# Editing a minibinder against an archaeal RelE/ParE family toxin

The starting design was a 92-residue minibinder that laid its first and fourth helices across the strands of its target, a type II toxin-antitoxin system RelE/ParE family toxin from a Thermoprotei archaeon.

Target sequence: MRLEIEFTKSALKDLKSLPRDIQERVIGVLLRIRSNPYRYSKKLAGTDFYKVRVGDYRIINWISDKIYVLKIAHRKKIYRYF

Starting design: QQYYNLHSKKLRREFVPELFRGIVVFTAAKEQGKSSKEAKKEALKSMKLVPLLTKNGYTSKRIDEFKQQIKKMFAAIAGEDPDDEDEEEQNQ

Computed backbone of the complex, before any changes:
Amino acid sequence: MRLEIEFTKSALKDLKSLPRDIQERVIGVLLRIRSNPYRYSKKLAGTDFYKVRVGDYRIINWISDKIYVLKIAHRKKIYRYF
Amino acid sequence: QQYYNLHSKKLRREFVPELFRGIVVFTAAKEQGKSSKEAKKEALKSMKLVPLLTKNGYTSKRIDEFKQQIKKMFAAIAGEDPDDEDEEEQNQ
Repeated sequence: MRLEIEFTKSALKDLKSLPRDIQERVIGVLLRIRSNPYRYSKKLAGTDFYKVRVGDYRIINWISDKIYVLKIAHRKKIYRYF
Repeated sequence: QQYYNLHSKKLRREFVPELFRGIVVFTAAKEQGKSSKEAKKEALKSMKLVPLLTKNGYTSKRIDEFKQQIKKMFAAIAGEDPDDEDEEEQNQ
């Protein structure tokens, strides 16, 4: 059974801002994990939130009746370098 | 005892807008230049977690644990996940 994917407005903005090749990889990964999201996603320690790695980016998800894509974030602390 | 895993269909529906609101507030605060600590505080304040979880049978202890989960999610969004901090030395 494949779960539906729903993006937050914030996650759609993130996706749009990524380099084109990374956008394509993110979409491909999300479509691939729909059949078994818990197997292909890593649980954030001590939480019910999950991450999926795509290069230097992390897709932060909440998995319930759907895969809710909450944010797509760079793995390093980008706010620290401003 | 209540688990912070949201199994009730009704609870999940009611949580989604709160989760989305928290992310919007957190992101906006970070874009304004606020610290992650300030952004997390503002985001959690915008979410109505205490009344939502209390009416669904969660104890104060479990609600506090769920708030800590939300803070960890915000940290991951900001690139502050402990699993990822070792990577900053590789990214000059």

From helix 1, Phe15, Val16, Leu19, Phe20 and Ile23 covered a hydrophobic patch formed by target Phe49, Trp62, Tyr68 and Leu70. Helix 4 met the same patch and the target loop around Thr47, while an acidic tail reached target Lys51, Arg58 and Arg75.

All structures and binding effects here were computed, not measured, and may be mistaken.

## 1. Glu80 to Arg and Glu87 to Phe

In the binder's tail, Glu80 had no steady partner, while Glu87 formed a salt bridge with target Arg75. With Arg and Phe in their places, the binder was predicted to bind less readily. No reliable pose emerged, though a less acidic tail might suit this basic surface poorly. The edits were dropped.

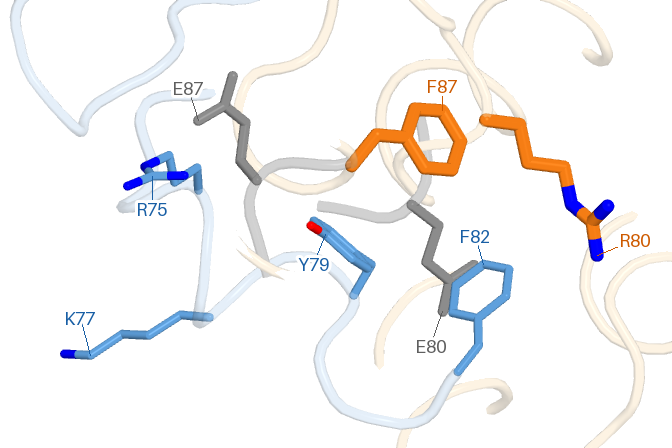
Glu87 to Phe and Glu80 to Arg, with old side chains gray, new ones orange, and target Arg75, Lys77, Tyr79 and Phe82 blue. The close-ups each come from a single predicted structure, whose polar contacts are dashed; the text goes by what most predictions agree on, which may be fewer bonds.

## 2. Glu87 to Gly

Glu87, the partner of target Arg75, was changed alone to Gly. Modelled association seemed to hold, and the starting design stayed. Gly87 made no lasting contact, suggesting that the salt bridge was dispensable.

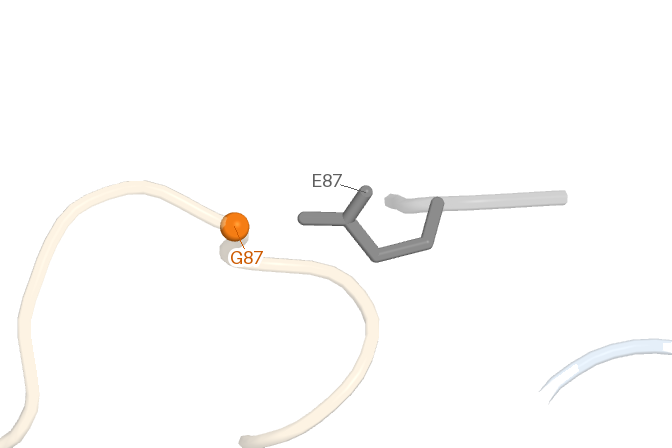
Glu87 to Gly, with the old binder laid onto the new pose.

## 3. Arg12 to Met and Glu80 to Ala

Arg12 in helix 1 lay against target Trp62 and hydrogen-bonded to Ser64; the tail's Glu80 had no regular contact. Following these edits, predicted binding was greatly reduced, and both were discarded. Without a dependable pose, the loss could not be traced to either edit.

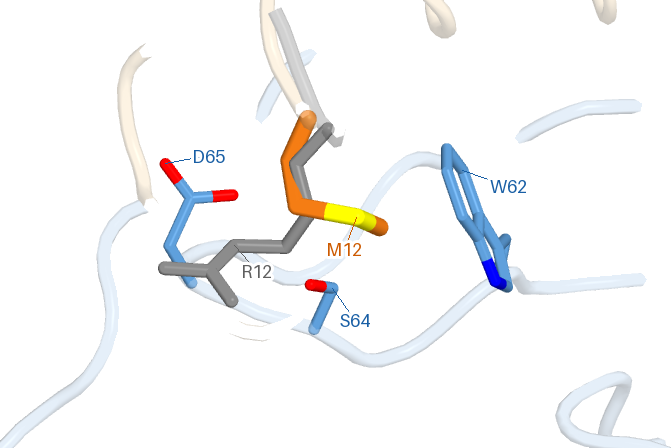
Arg12 to Met beside target Trp62, Ser64 and Asp65.

## 4. Phe20 to Asn

Phe20 in helix 1 rested on target Thr8 and Tyr68. The Asn variant showed a large gain in predicted affinity and became the best design so far.

Asn20 hydrogen-bonded to target Thr8 and the backbone of Ser10, so a small amide probably suited this polar rim better than an aromatic ring. The pose also shifted: binder Arg12 gained a salt bridge to target Asp65 and binder Val16 reached Trp62, while binder Met73 and Asp84 lost target Leu70 and Arg58, respectively.

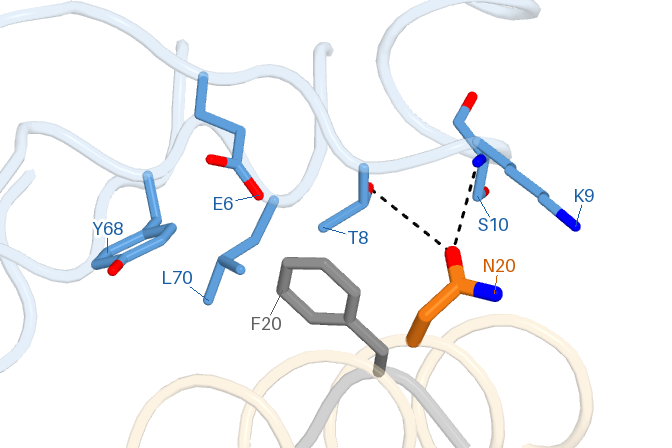
Phe20 to Asn among target Thr8, Ser10, Tyr68 and Leu70.

## 5. Gln2 to Glu and Glu85 to Gln

Neither of these binder loop residues touched the target consistently. The edited binder was expected to bind about as before and was not kept. Both positions remained unengaged, and a new salt bridge from binder Asp83 to target Lys42 apparently added little.

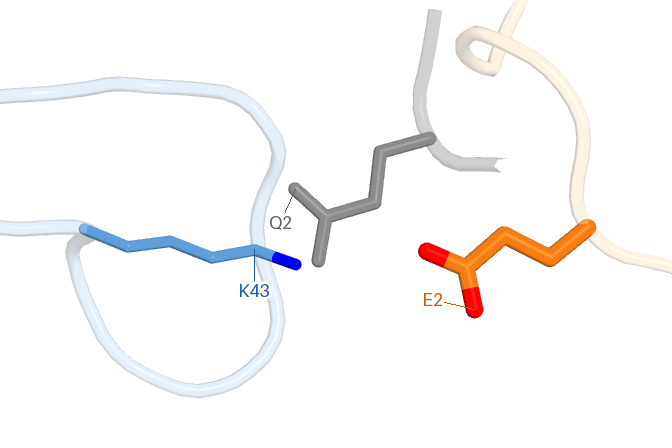
Gln2 to Glu near target Lys43, with the old binder laid onto the new pose.

## 6. Asn5 to Met

Asn5, in the binder's opening loop, hydrogen-bonded to target Asp48. With Met there, computed association seemed steady, and Asn was retained. Met5 bonded to Asp48 through the backbone and touched target Trp62, perhaps offsetting a lost contact between binder Met73 and target Ile60.

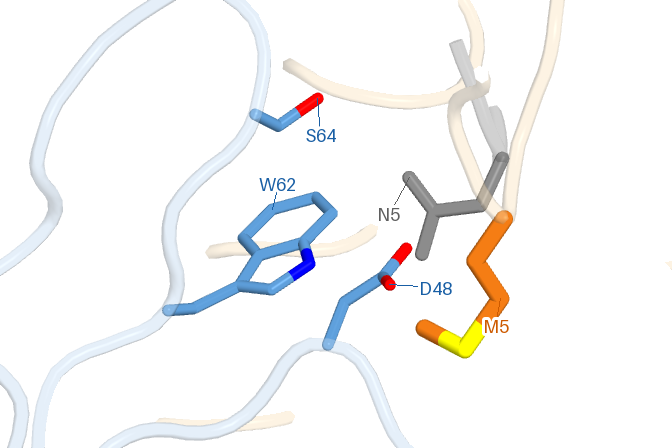
Asn5 to Met beside target Asp48, Trp62 and Ser64.

## 7. Gln69 to Ser and Ala76 to Leu

In helix 4, Gln69 touched target Thr47 and hydrogen-bonded to the Asp48 backbone. Binder Ala76 met target Leu44 and made a backbone hydrogen bond to Arg58. After the edits, predicted binding fell, and neither was kept.

Ser69 held only Thr47, Leu76 lay against target Lys51 and Ile60, and binder positions 76 and 77 lost their backbone bonds to Arg58. The bulkier Leu may have displaced the helix end, though the shorter Ser could also have been responsible.

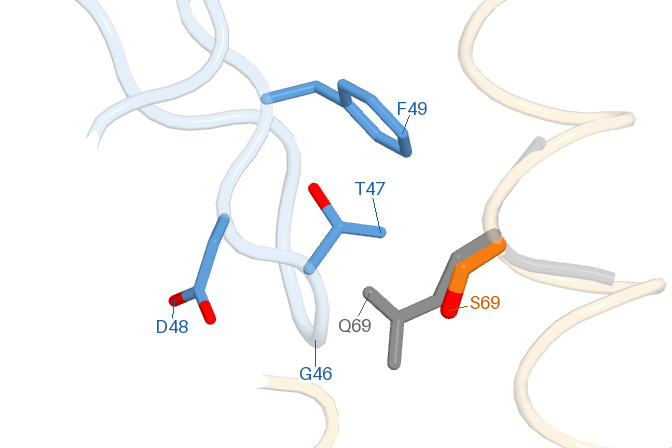
Gln69 to Ser beside target Gly46, Thr47, Asp48 and Phe49.

## 8. Ile77 to Val and Asp83 to Glu

Ile77 in helix 4 contacted target Lys71 and made a backbone hydrogen bond to Arg58; the tail's Asp83 grazed target Lys42 and Ala45. The pair seemed binding-neutral in prediction and was set aside. Val77 preserved those contacts and Glu83 still brushed Lys42, as might be expected of conservative edits.

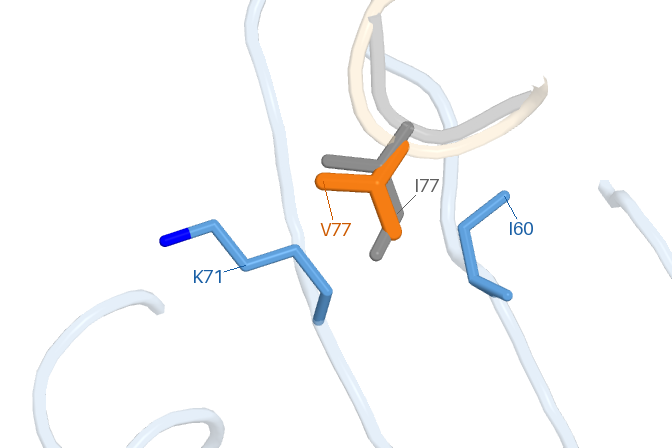
Ile77 to Val near target Ile60 and Lys71.

## 9. Phe15 to Leu and Glu88 to Asn

Phe15 in helix 1 leaned on target Trp62, while the tail's Glu88 had no stable partner. This variant showed essentially no change in computed affinity and was not adopted. Leu15 still met Trp62, suggesting that an aromatic ring was unnecessary, although binder Leu6 and Leu19 lost target Trp62 and Leu70, respectively.

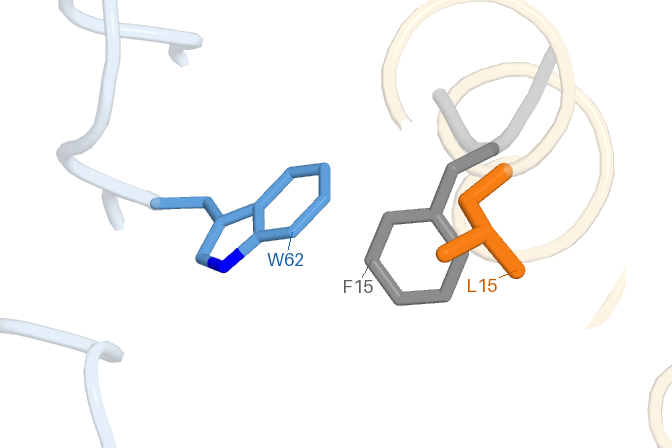
Phe15 to Leu against target Trp62.

## 10. Arg12 to Tyr and Ile77 to Thr

Binder Arg12 lay on target Trp62 and paired with Asp65, and binder Ile77 engaged target Lys71 and Arg58. The resulting design was predicted to bind less readily and was dropped. Tyr12 touched target Trp62 and Ser64 without the salt bridge, while Thr77 kept Lys71 but lost the backbone bond to Arg58. Either edit could have caused the decline.

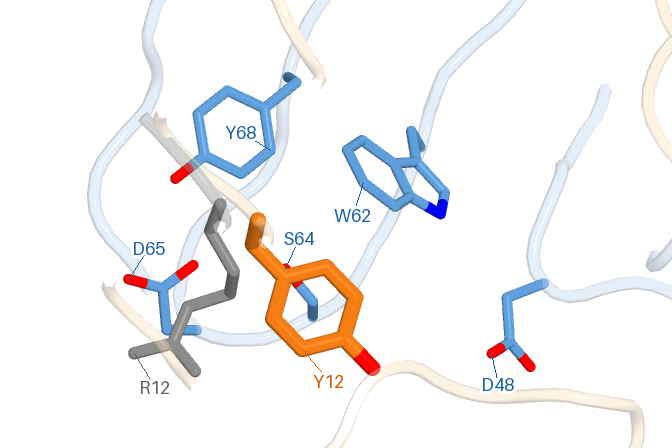
Arg12 to Tyr among target Trp62, Ser64 and Asp65.

## 11. Asp86 to Gln

Asp86 sat in the binder's tail without a lasting contact. With Gln, modelled association seemed unchanged, so Asp stayed. Gln86 was equally unengaged, and this charge probably mattered little.

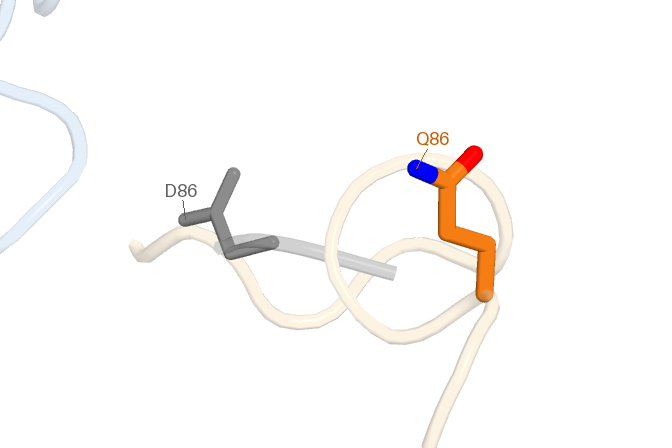
Asp86 to Gln, with the old binder laid onto the new pose.

## 12. Gln2 to Arg and Tyr4 to Met

Neither Gln2 nor Tyr4, near the binder's N terminus, had a steady hold on the target. Following the edits, predicted binding was enhanced, making this the best design so far.

Met4 settled against target Phe49 and Trp62 and made a backbone hydrogen bond to Asp48, which Arg2 only skimmed. Binder Gln1 and Tyr3 added backbone bonds to target Lys43 and Asp48, respectively. Flexible Met may have helped the whole segment dock, but neither edit was tested alone.

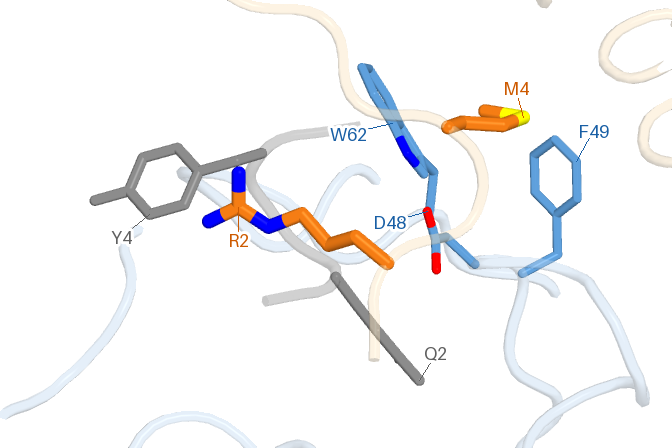
Tyr4 to Met and Gln2 to Arg near target Asp48, Phe49 and Trp62, with the old binder laid onto the new pose.

## 13. Lys9 to Glu

Lys9 in helix 1 had no consistent target contact. Reversing its charge seemed neutral for predicted binding and was not carried forward. Glu9 also stayed clear, and the separation of binder Met4 from target Trp62 had no evident cost.

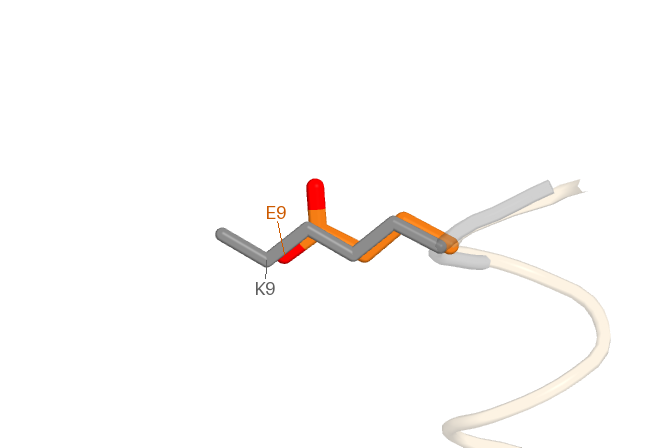
Lys9 to Glu, with no target residue near enough to draw.

## 14. Pro17 to Ala and Gln69 to Met

Pro17 in helix 1 had no steady partner, and Gln69 in helix 4 touched target Thr47. The variant gained predicted affinity and became the best design so far.

Met69 spread over target Gly46 and Thr47, while Ala17 stayed off the interface. Binder Tyr3 and Met4 closed on target Asp48, though Met4 left Trp62, and binder Asp83 gained a backbone bond to target Lys42. Met69 may have covered the loop better, or removing Pro may have steadied helix 1.

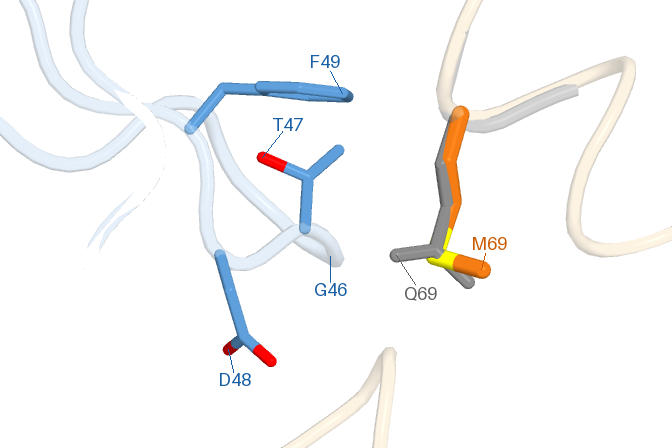
Gln69 to Met beside target Gly46, Thr47, Asp48 and Phe49.

## 15. Met4 to Leu and Val16 to Leu

Binder Met4 contacted target Asp48 and Phe49, and binder Val16 met target Trp62 and Tyr68. With Leu at both, the binder was expected to bind much as before, and neither edit was kept. Leu4 added target Trp62 and Leu16 added Thr8. Binder Arg13 paired with target Glu6 but approached positively charged Lys66, so gains and costs may have cancelled.

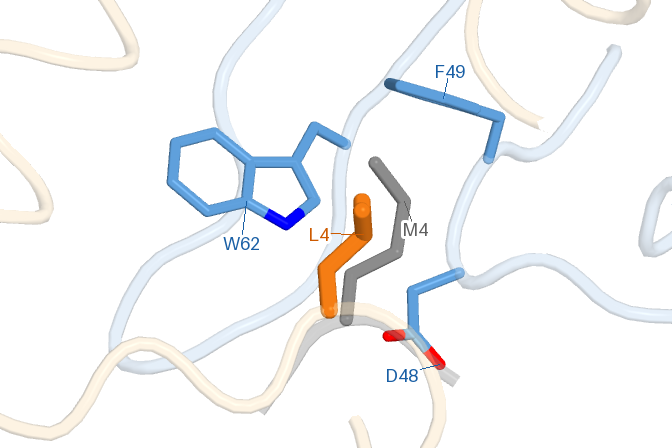
Met4 to Leu against target Asp48, Phe49 and Trp62.

## 16. Arg2 to Asn

Binder Arg2 only brushed target Asp48, Ile63 and Ser64. With Asn, computed association seemed to hold, and Arg remained. Asn2 merely grazed Asp48, suggesting that a positive charge was not needed here.

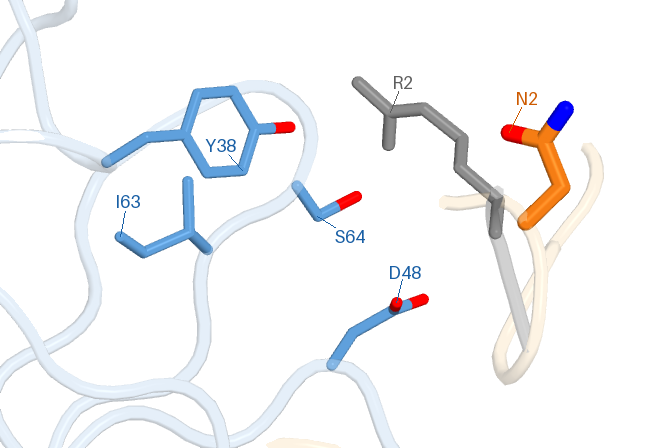
Arg2 to Asn near target Tyr38, Asp48, Ile63 and Ser64.

## 17. Leu19 to Val

Leu19 in helix 1 spanned target Phe49 and Leu70. Following the edit, predicted binding was essentially unaltered, and Leu was retained. The shorter Val reached only Leu70, perhaps tolerated because other binder residues still covered Phe49.

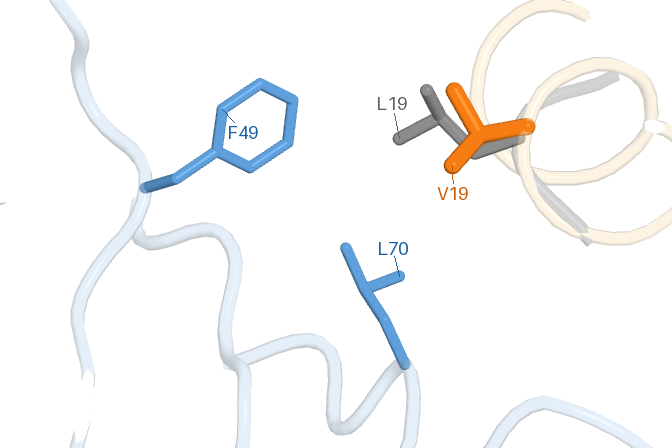
Leu19 to Val beside target Phe49 and Leu70.

## 18. Arg12 to Asp and Glu80 to Ala

Binder Arg12 rested on target Trp62 and formed a salt bridge with Asp65; binder Glu80 remained unengaged. The edits seemed binding-neutral in prediction and were not adopted. Asp12 kept Trp62 and hydrogen-bonded to target Ser64, possibly compensating for the like charge of nearby Asp65. Ala80 was tolerated here, hinting that Met12 caused the loss in design 3, although the surrounding sequence differed.

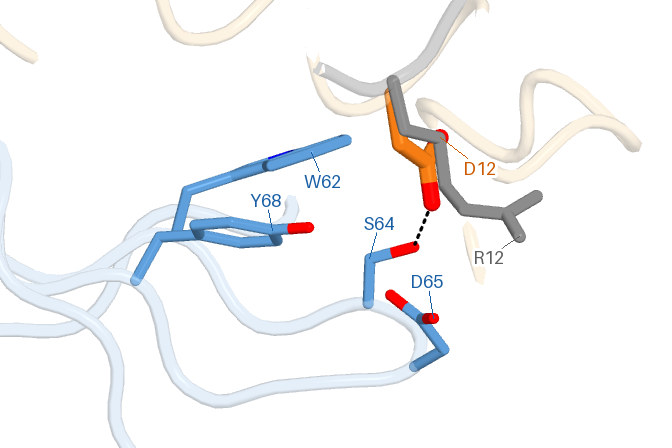
Arg12 to Asp among target Trp62, Ser64, Asp65 and Tyr68.

## The final design and what the target wants

Design 14 was best overall, with far better predicted binding than the start and a confidently modelled interface. It carried Gln2 to Arg, Tyr4 to Met, Pro17 to Ala, Phe20 to Asn and Gln69 to Met.

Final design: QRYMNLHSKKLRREFVAELNRGIVVFTAAKEQGKSSKEAKKEALKSMKLVPLLTKNGYTSKRIDEFKQMIKKMFAAIAGEDPDDEDEEEQNQ

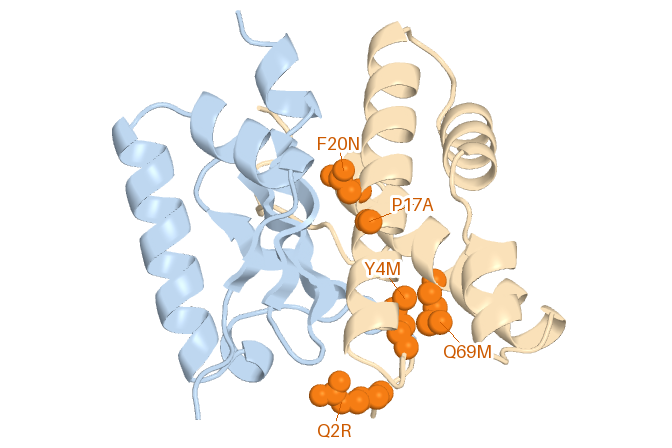
The final complex, with the target pale blue, the binder pale orange and side chains that differ from the start as orange spheres.

The predictions favored a hydrophobic core with a hydrogen-bonding rim. Binder positions 15, 16, 19, 23, 70 and 73 supplied nonpolar side chains to target Phe49, Trp62, Tyr68 and Leu70, with some latitude in size at 15, 16 and 19. The clearest preference was for polar Asn over Phe at binder position 20, beside target Thr8 and Ser10. Met or Leu suited binder position 4, and Met69 together with Ala17 was also favored.

The predictions argued against pairing Ser69 with Leu76, or Tyr12 with Thr77, both of which cost backbone bonding to target Arg58. Binder position 12 accepted Arg or Asp, whereas Met and Tyr appeared only in paired edits predicted to bind worse. The acidic tail, whose Asp81 and Asp84 met target Lys51, could spare individual charges elsewhere, but Arg80 combined with Phe87 was disfavored.